User: I'm trying to learn what makes a binder better against one target, thioredoxin from the Bacteroidota/Chlorobiota group, a small redox protein.
Target sequence: MEEIKSIDKNGLTLGYFSTPDCNVCKTLKPKVKELLGTRYPEVKFLYVDVSNDRELAAQLNVFAVPTLILFADGKESFRMSRFVGLDELGDKIGRIYNLYF
The starting binder is an antibody Fv, VH then VL: VH: EVQLQESGPSLVKPSQTLSLTCSVTGDSVTRLGWSWIRKFPGNKLEYMGYISRIGNTVYHPSLKSRISITRDTSKNQHYLQLSSVTTEDTATYYCANLRRDYWGEGTLVTVSA VL: DIVLTQSPATLSVTPGDSVSLSCRASQSVSSYLHWYQQKSHESPRLLIKYASTSLSGIPSRFSGSGSGTDFTLSINSVETEDFGMYFCQQGYMYPYTFGGGTKLEIK

The two are predicted to dock like this:
């Protein structure tokens, strides 16, 4: 799964907000990328280290990690923070994905 | 009206690379992702792979070492390459978008010495 | 890979009969199960998407049901144009897979 550097104004992007010292984030990230690669290959993956990009995190009101935000054409569709279940994430992405594509 | 048309050789020798073109008319190839599916003798369908709008590819694991799906957005086409073919690759090959139920007419490719 | 097992392999019927075609998945595909018809010398045609949603222009005699691992395509009062192959396909995760098919033929 290819990582992008900014929120694309077109298509679907899942923003993954993290820090290097977040052990939960490190464990969750590869599972999220696998979910996208196997179920949602049209979704772009954006990784953000909030310790290196505090302005973006503040602009998006990201106050906890992990935080995952799905953007549709650059607009937030939903977010999940802290306790992210992969089944719930997959279901939420699927609802948007199936309508968008 | 969206139309898909497969083109390429109908006969390929073992060990060669099978190359097929899917031409898309009536819509832009960049608006959708595209699949290749083949039907073997005996009516078995196999999903070969997918290229997304953003260029991500997903391939059937059994084909991963031999398959390449690419596109040329300026020509409104996408392509299948399958290397090192054997007689077991004899099939009718379709390009498709499953979500929209778009299918080409299919093209029979026979792999024979 | 998610294996889809269709049964029966062949269904011999008289026009007017009502039939059910089975598709069983090796693991849950939620509702991401689709049904295709393929007649001789034609490309596949989508009949039912997401287990139970009919496509526009599909006769009402076709219906789908099920979720998870067990799915059914029902045809009420088979017509002569319905004979051909029927495939289920899971769209839950890549690689997508097709069932082995059910041949619907005249008795």
């Amino acid at each position: 799964m290819e990582e992008i550097k900014s929120i694309d104004k077109n298509g679907l992007t899942l923003g993954y907000f993290s820090t290097p010292d977040c052990n939960v984030c490190k464990t969750l990230k590869p599972k999220v990328k696998e979910l996208l690669g196997t179920r949602y290959p049209e979704v772009k993956f954006l990784y953000v280290d909030v310790s290196n990009d505090r302005e973006l995190a503040a602009q998006l009101n990201v106050f906890a990690v992990p935080t995952l935000i799905l953007f549709a054409d650059g607009k937030e569709s939903f977010r999940m923070s802290r306790f992210v279940g992969l089944d719930e994430l997959g279901d939420k992405i699927g609802r948007i994905y199936n309508l968008y594509f | 009206e969206v139309q898909l048309q497969e083109s390429g050789p109908s006969l390929v020798k073992p060990s060669q690379t099978l190359s097929l073109t899917c031409s898309v008319t009536g819509d832009s190839v960049t608006r959708l992702g595209w699949s290749w599916i083949r039907k073997f003798p005996g009516n078995k369908l196999e999903y070969m792979g997918y290229i997304s709008r953003i260029g991500n590819t997903v391939y059937h694991p059994s084909l991963k070492s031999r398959i390449s799906i690419t596109r040329d957005t300026s020509k409104n086409q996408h392509y299948l390459q399958l290397s090192s073919v054997t007689t077991e690759d004899t099939a009718t090959y379709y390009c498709a978008n499953l979500r929209r139920d778009y299918w080409g007419e299919g093209t029979l490719v026979t792999v024979s010495a | 890979d998610i294996v889809l097992t269709q049964s029966p392999a062949t269904l011999s019927v008289t026009p007017g009969d009502s039939v059910s075609l089975s598709c069983r998945a090796s693991q849950s595909v939620s509702s991401y199960l689709h049904w295709y018809q393929q007649k001789s010398h034609e490309s596949p045609r989508l009949l039912i998407k997401y287990a139970s949603t009919s496509l526009s222009g599909i006769p009402s005699r076709f219906s789908g049901s099920g979720s998870g691992t067990d799915f059914t395509l029902s045809i009420n009062s088979v017509e002569t144009e319905d004979f051909g192959m029927y495939f289920c396909q899971q769209g839950y995760m890549y690689p997508y897979t097709f069932g082995g098919g059910t041949k619907l033929e005249i008795k």
How does it sit?

Reply: Across two neighbouring patches. Residues are counted straight along each chain, not by an antibody scheme. VH covers the target's P41-E42 loop: Y50 packs on P41 and hydrogen-bonds to E42, S52 and V58 lie against P41, and R53 rests on E42 and F101. VH R99 reaches the end of the chain, packing on Y97 and F101 and hydrogen-bonding to N98. VL Y32 and Y50 also meet N98, while VL Y92 and Y94 hold R39 and T38. The structures and the binding outcomes discussed here are all computational predictions, not laboratory measurements.

User: First step: VH S52N plus VL Y92F. S52 touches target P41 and E42; Y92 packs on R39 and hydrogen-bonds to it. Is this variant expected to keep, gain or lose binding?

Reply: Likely to lose it, by a wide margin, so the starting design stands. The model finds no arrangement reliable enough to show new contacts. Asparagine is bulkier than serine and carries an amide, which may suit the spot by P41 poorly, but the pair can't be separated.

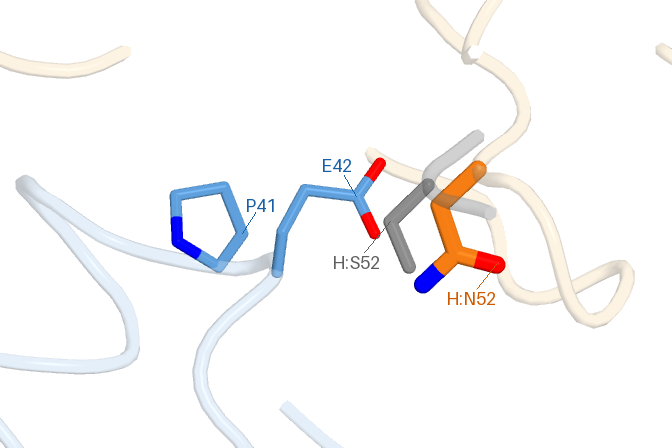
VH S52N beside target P41 and E42, with the old side chain gray, the new one orange and the target's residues blue. Only one of the repeated predictions is pictured each time, with dashes for its possible hydrogen bonds; the text goes by what most predictions agree on, which may be fewer bonds.

User: Next, VH R53I plus VL M93Q. R53 packs on target E42 and F101, and its backbone hydrogen-bonds to E42; M93 only grazes T38 and R39. Does the variant bind less well than the best design so far?

Reply: Yes, less well, by prediction, and neither swap is kept. The new contacts can't be read with confidence. Isoleucine has no positive charge to offer acidic E42, which probably counts against it.

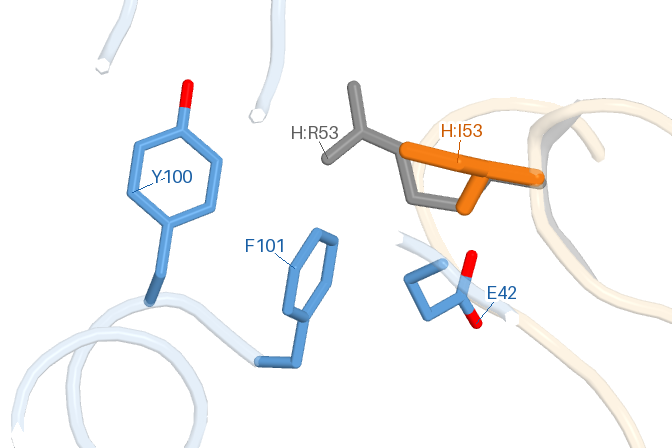
VH R53I near target E42, Y100 and F101.

User: What about VH N56I plus VH R100F? The N56 side chain hydrogen-bonds to the backbone of target P41, and R100 merely brushes F101. The effect on binding?

Reply: Negative, and strongly so in the prediction. The best design so far is unchanged. No dependable pose comes out, but isoleucine's side chain cannot hydrogen-bond, so the link to P41 is a likely loss.

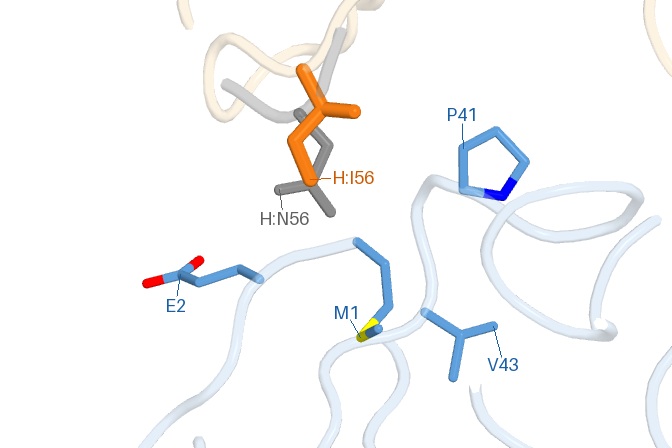
VH N56I with target M1, E2, P41 and V43.

User: Now VH I54T plus VH R100V. I54 packs on target K44; R100 has that same light touch on F101. Should I expect binding to stay intact, or change?

Reply: Change, for the worse, and the predicted drop is large. Both swaps are dropped. The modelled complex is too uncertain to explain why, and either swap could be at fault.

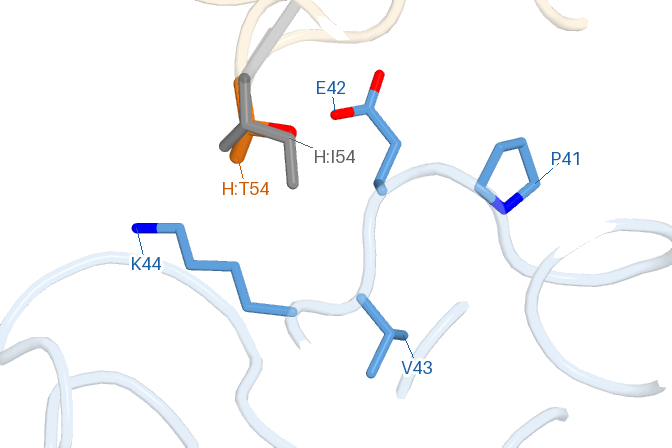
VH I54T, laid onto the earlier design's pose, near target P41, E42, V43 and K44.

User: Following VH S52Q plus VH R99S, how does the binder compare? S52 sits on target P41 and E42, and R99 packs on Y97 and F101 and hydrogen-bonds to N98.

Reply: It is predicted to bind far worse than the best design so far, which is still the starting one. Again the placement is untrustworthy. Serine is much smaller than arginine and uncharged, so it probably can't replace R99's broad contact.

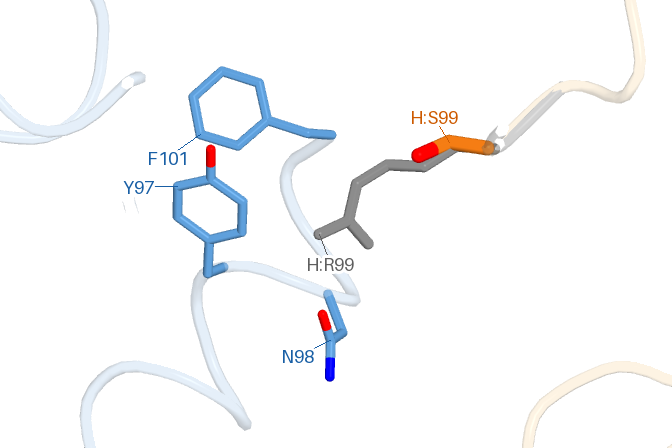
VH R99S, laid onto the earlier design's pose, with target Y97, N98 and F101.

User: Rate VH R100Y plus VL Y32L: helps, hurts or neutral? R100 grazes target F101, and Y32 hydrogen-bonds to N98.

Reply: Hurts, badly, according to the prediction, so nothing carries forward. The contacts of the new side chains remain unclear. Leucine lacks tyrosine's hydroxyl and can't keep the side-chain bond to N98, a plausible part of the loss.

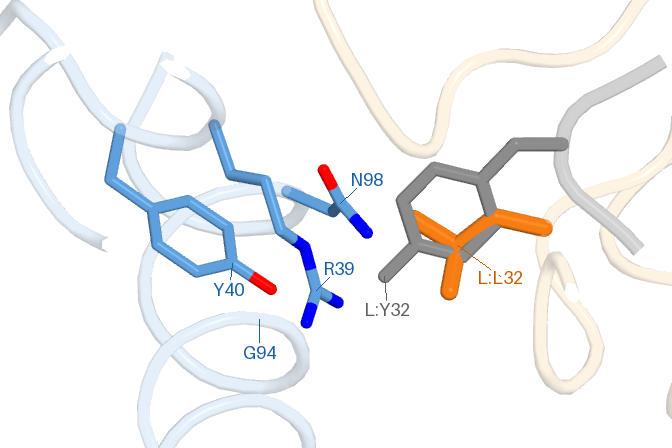
VL Y32L near target R39, Y40, G94 and N98.

User: The next step is VH Y50W plus VH R53L. Y50 packs on target P41 and hydrogen-bonds to E42; R53 packs on E42 and F101, with a backbone bond to E42. Would this keep, gain or lose binding?

Reply: Expected to lose it, heavily. The best design so far keeps both Y50 and R53. No firm pose supports a detailed account, but leucine removes a positive charge beside E42, and tryptophan is bulkier than tyrosine.

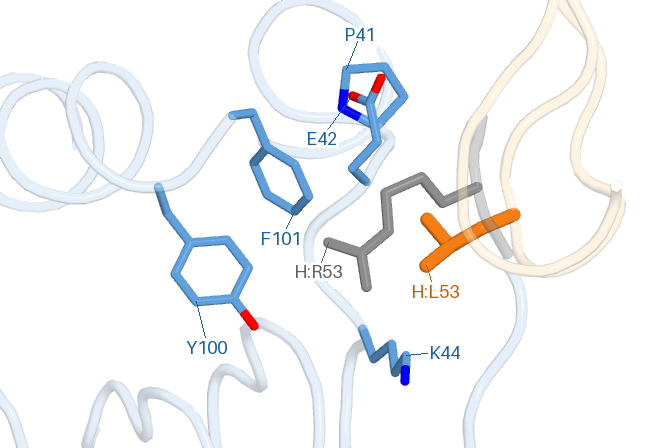
VH R53L around target P41, E42, K44, Y100 and F101.

User: Then VH Y50I plus VH N56D. Y50 has the P41 and E42 contacts just described, and N56 bonds to the target's P41 backbone. Does this bind less well than the best design so far?

Reply: Yes, much less well, as predicted, and both swaps are set aside. The model can't place the variant securely. Isoleucine has neither an aromatic ring nor a hydroxyl, so it likely gives up what Y50 does at P41 and E42; the share due to N56D is unknown.

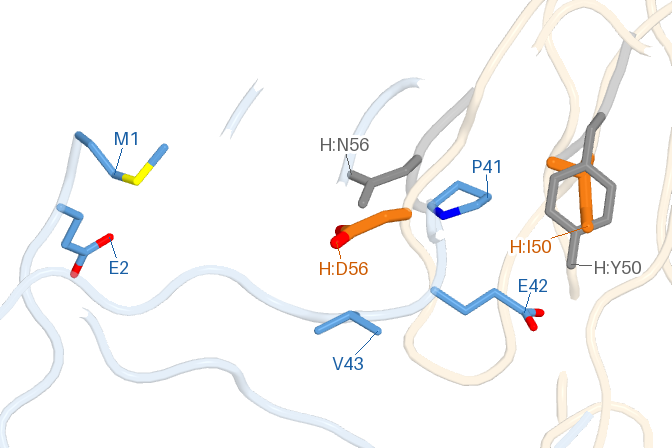
VH Y50I and N56D with target M1, E2, P41, E42 and V43.

User: On the light chain, VL Y32R plus VL Y92G. Y32 hydrogen-bonds to target N98; Y92 packs on R39 and bonds to it. The effect?

Reply: Negative, with a large predicted loss. The starting design is still the one to beat. The variant has no settled interface to inspect, but glycine has no side chain with which to cover R39, a likely cost.

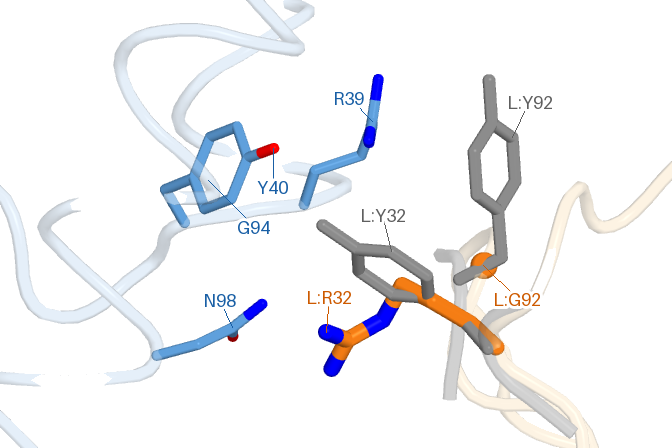
VL Y32R and Y92G, laid onto the earlier design's pose, near target R39, Y40, G94 and N98.

User: Take VH I54S plus VL M93R. I54 packs on target K44, and M93 lightly touches T38 and R39. Should I expect binding to stay intact, or change?

Reply: Change, for the better, and by a large predicted margin. Both swaps are carried forward. S54 leaves K44 and comes near E2, R93 packs on T38, and the unchanged VH R53 gains a salt bridge with E42. That charge pairing may help, but which swap deserves the credit is unresolved.

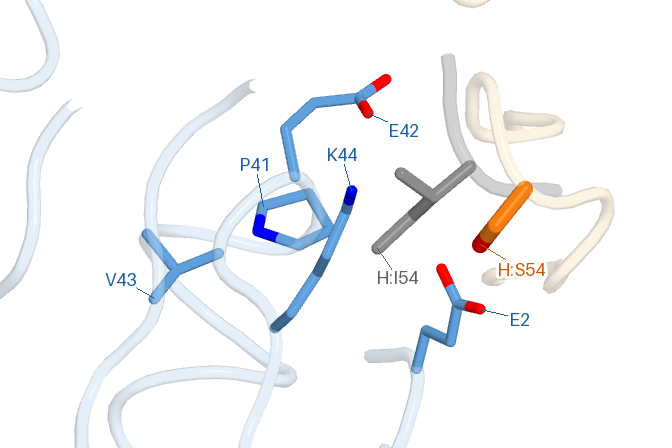
VH I54S with target E2, P41, E42, V43 and K44.

User: Building on that, VH L32R plus VH R99H. L32 has no steady target contact; R99 packs on target Y97 and F101 and bonds to N98. How does the binder compare?

Reply: It is predicted to bind worse than the best design so far, so L32 and R99 stay. R32 still finds no steady contact. H99 only skims Y97 and F101 and loses the N98 bond, probably because histidine is smaller than arginine. A new hydrogen bond from VH S54 to E2 doesn't make up for it.

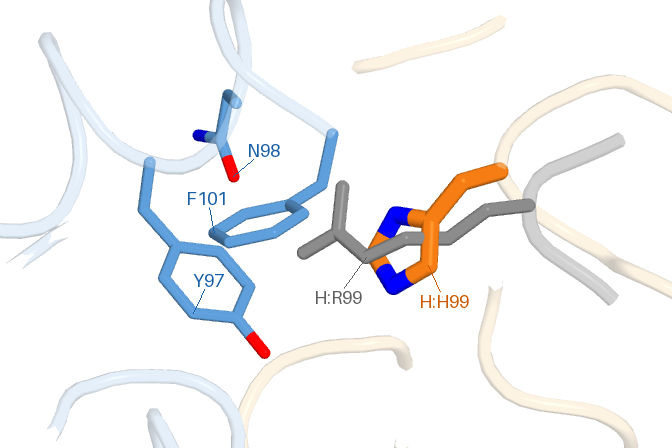
VH R99H beside target Y97, N98 and F101.

User: Rate VH S54Y plus VL Y32F. S54 is just within reach of target E2, while Y32 now hydrogen-bonds to Y40 and N98 and packs on N98.

Reply: Hurts, with a large predicted drop; S54 and Y32 remain. The resulting pose is too doubtful to read. Phenylalanine lacks the hydroxyl needed for Y32's side-chain bonds, and tyrosine is far bulkier than serine, so either swap could contribute.

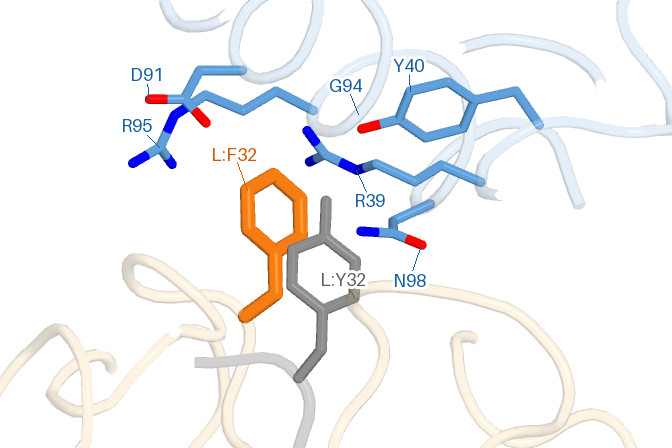
VL Y32F with target R39, Y40, D91, G94, R95 and N98.

User: Now VH N56D plus VH R99H. N56 currently brushes target M1 and E2; R99 has its contacts with Y97, F101 and N98. Keep, gain or lose?

Reply: Likely to lose binding, so neither is adopted. D56 does form a side-chain hydrogen bond to the backbone of M1, but H99 again just skims Y97 and F101, without the N98 bond. The weaker contact at 99 probably outweighs the gain at 56.

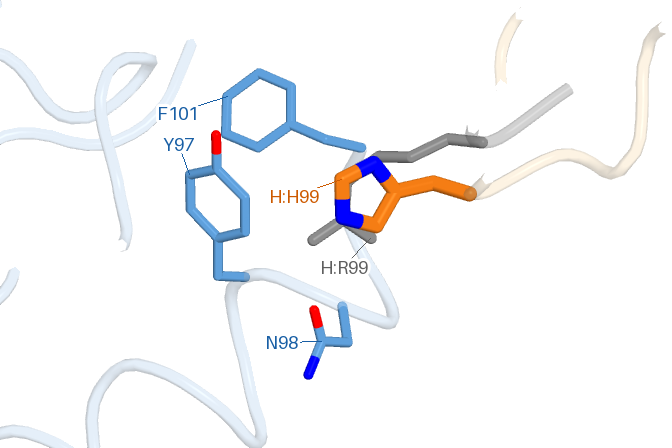
VH R99H near target Y97, N98 and F101.

User: Next, VL Y92F plus VL Y94L. Y92 packs on target R39 and bonds to it; Y94 packs on P41 and shares a backbone hydrogen bond with T38. Does this bind less well than the best design so far?

Reply: No, it is predicted to bind better, and both swaps join the design. F92 still packs on R39 without the hydrogen bond. L94 keeps the backbone bond and packs on both T38 and P41, where a greasy side chain plausibly suits proline. VH N56 gains a bond to the M1 backbone, while VL Y50 loses one to N98. Y92F was also part of the losing first step, so its effect may depend on its partners.

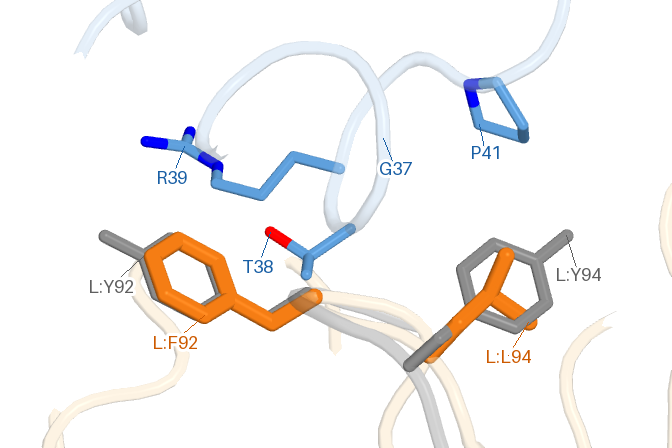
VL Y92F and Y94L with target G37, T38, R39 and P41.

User: Then VH R53H plus VL F92M. R53 packs on target E42 and F101, with its backbone bonded to E42; F92 packs on R39. In a word?

Reply: Negative, and strongly, in the prediction. R53 and F92 stay. H53 bonds to E2 and still packs on E42, but loses F101 and the backbone bond. M92 keeps R39, yet the whole pose shifts and VL Y32 no longer packs on N98. Histidine's smaller size may explain the lost reach to F101.

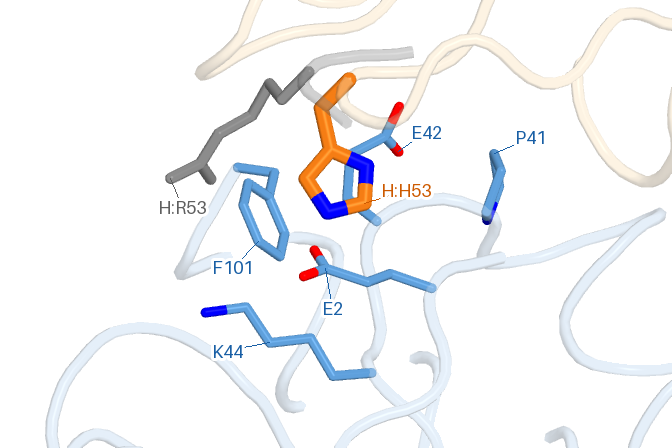
VH R53H around target E2, P41, E42, K44 and F101.

User: What of VL Y50H plus VL L94V? Y50 packs on target N98; L94 packs on T38 and P41 and holds the backbone bond to T38. Intact, or changed?

Reply: Changed, for the worse, with a large predicted loss, so both are refused. H50 still packs on N98, and V94 keeps T38 and its backbone bond but loses P41, likely because valine is smaller. VL Y32 also stops packing on N98, despite VH Y50 gaining contact with E42.

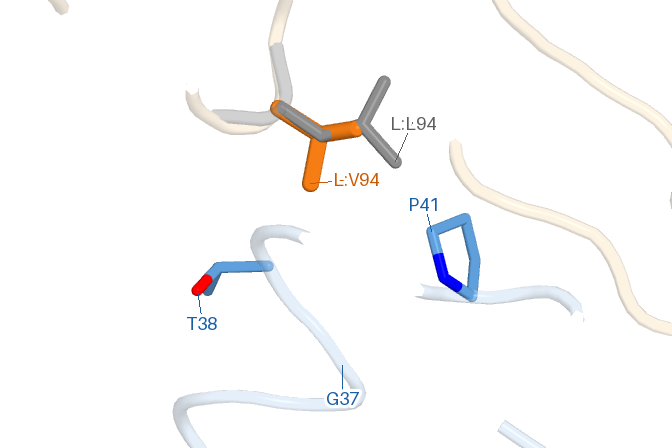
VL L94V near target G37, T38 and P41.

User: Following VH S52T plus VH R100Q, how does the binder compare? S52 now only skims target P41 and E42, and R100 has no steady contact.

Reply: It is predicted to bind better than the best design so far, and both swaps are kept. T52 packs on P41 and E42, and Q100 comes close to F101. VH Y50 also packs on E42 and R99 on F101, while N56 loses its bond to M1. Threonine's extra methyl group probably helps fill the space by P41.

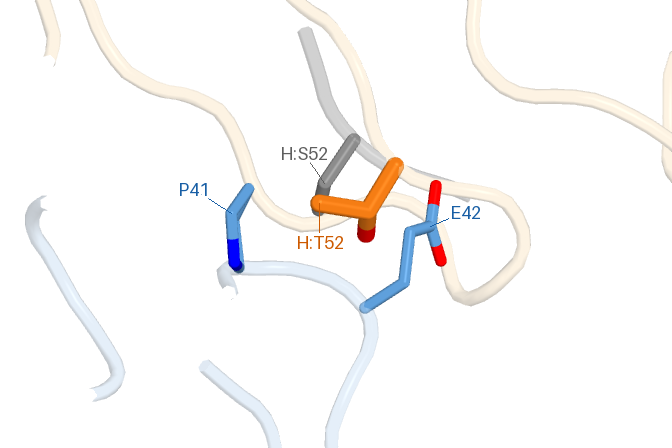
VH S52T with target P41 and E42.

User: And VH Y50H plus VH S54V: helps, hurts or neutral? Y50 packs on target P41 and E42 and bonds to E42; S54 hydrogen-bonds to E2.

Reply: Hurts, by a wide predicted margin, and Y50 and S54 are retained. The model offers no reliable picture of the variant. Valine's side chain can't hydrogen-bond to E2, and histidine is smaller than tyrosine; both may matter.

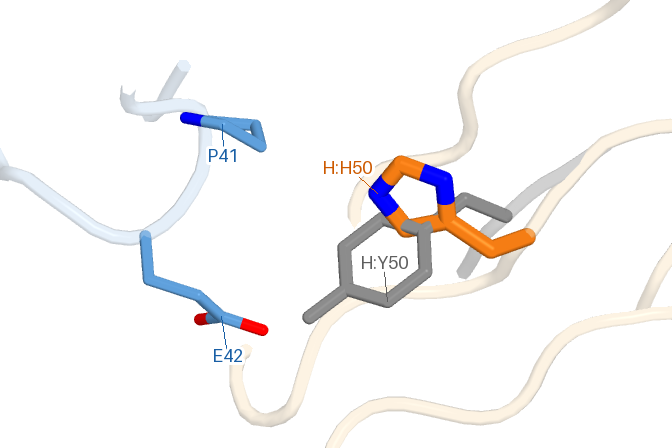
VH Y50H, laid onto the earlier design's pose, near target P41 and E42.

User: Which design comes out on top, then?

Reply: The one carrying VH S52T, I54S and R100Q with VL Y92F, M93R and Y94L. It is predicted to bind far better than the start, with a confidently modelled interface.
Final design, VH then VL: VH: EVQLQESGPSLVKPSQTLSLTCSVTGDSVTRLGWSWIRKFPGNKLEYMGYITRSGNTVYHPSLKSRISITRDTSKNQHYLQLSSVTTEDTATYYCANLRQDYWGEGTLVTVSA VL: DIVLTQSPATLSVTPGDSVSLSCRASQSVSSYLHWYQQKSHESPRLLIKYASTSLSGIPSRFSGSGSGTDFTLSINSVETEDFGMYFCQQGFRLPYTFGGGTKLEIK

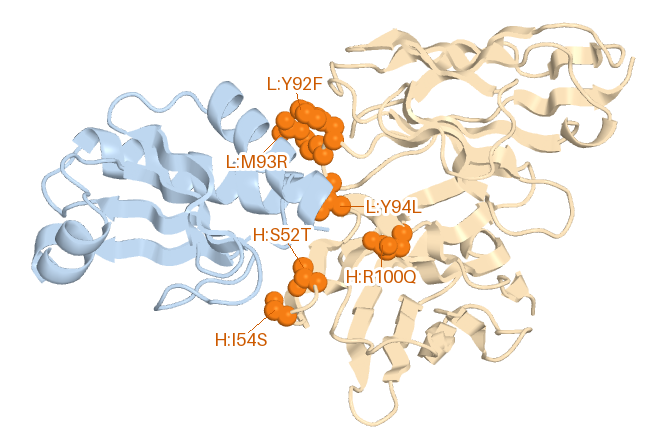
The whole final complex, with the target pale blue, the binder pale orange and the side chains that differ from the start shown as orange spheres.

User: So what does this target want from a binder?

Reply: Around target P41 and E42, the predictions favor tyrosine at VH 50: tryptophan, isoleucine and histidine all came in losing pairs. At VH 52 they favor compact threonine over asparagine or glutamine. VH 53 should stay arginine, whose charge suits E42 and whose length also serves F101; isoleucine, leucine and histidine all came in losing pairs.

VH 54 favors serine, which bonds to E2 in the final model. Tyrosine and valine lost there, but so did threonine in another background, so "small and polar" isn't a safe rule. Asparagine at VH 56 is worth keeping, though its contacts came and went.

By the target's last helix, keep arginine at VH 99 for Y97 and F101; serine and histidine did worse. At VH 100, glutamine was in a winning pair, while phenylalanine, valine and tyrosine were in losing ones. Keep tyrosine at VL 32 for N98, and at VL 50 too, where only histidine was tried.

Near T38 and R39, the predictions favor phenylalanine at VL 92, arginine at VL 93 and leucine at VL 94. Avoid glycine at 92 and trimming 94 to valine, which gives up P41.

Every step joined two swaps, so these are leanings about positions, not proven effects of single residues. The safest reading is to protect the tyrosine and arginine anchors and make modest changes around them.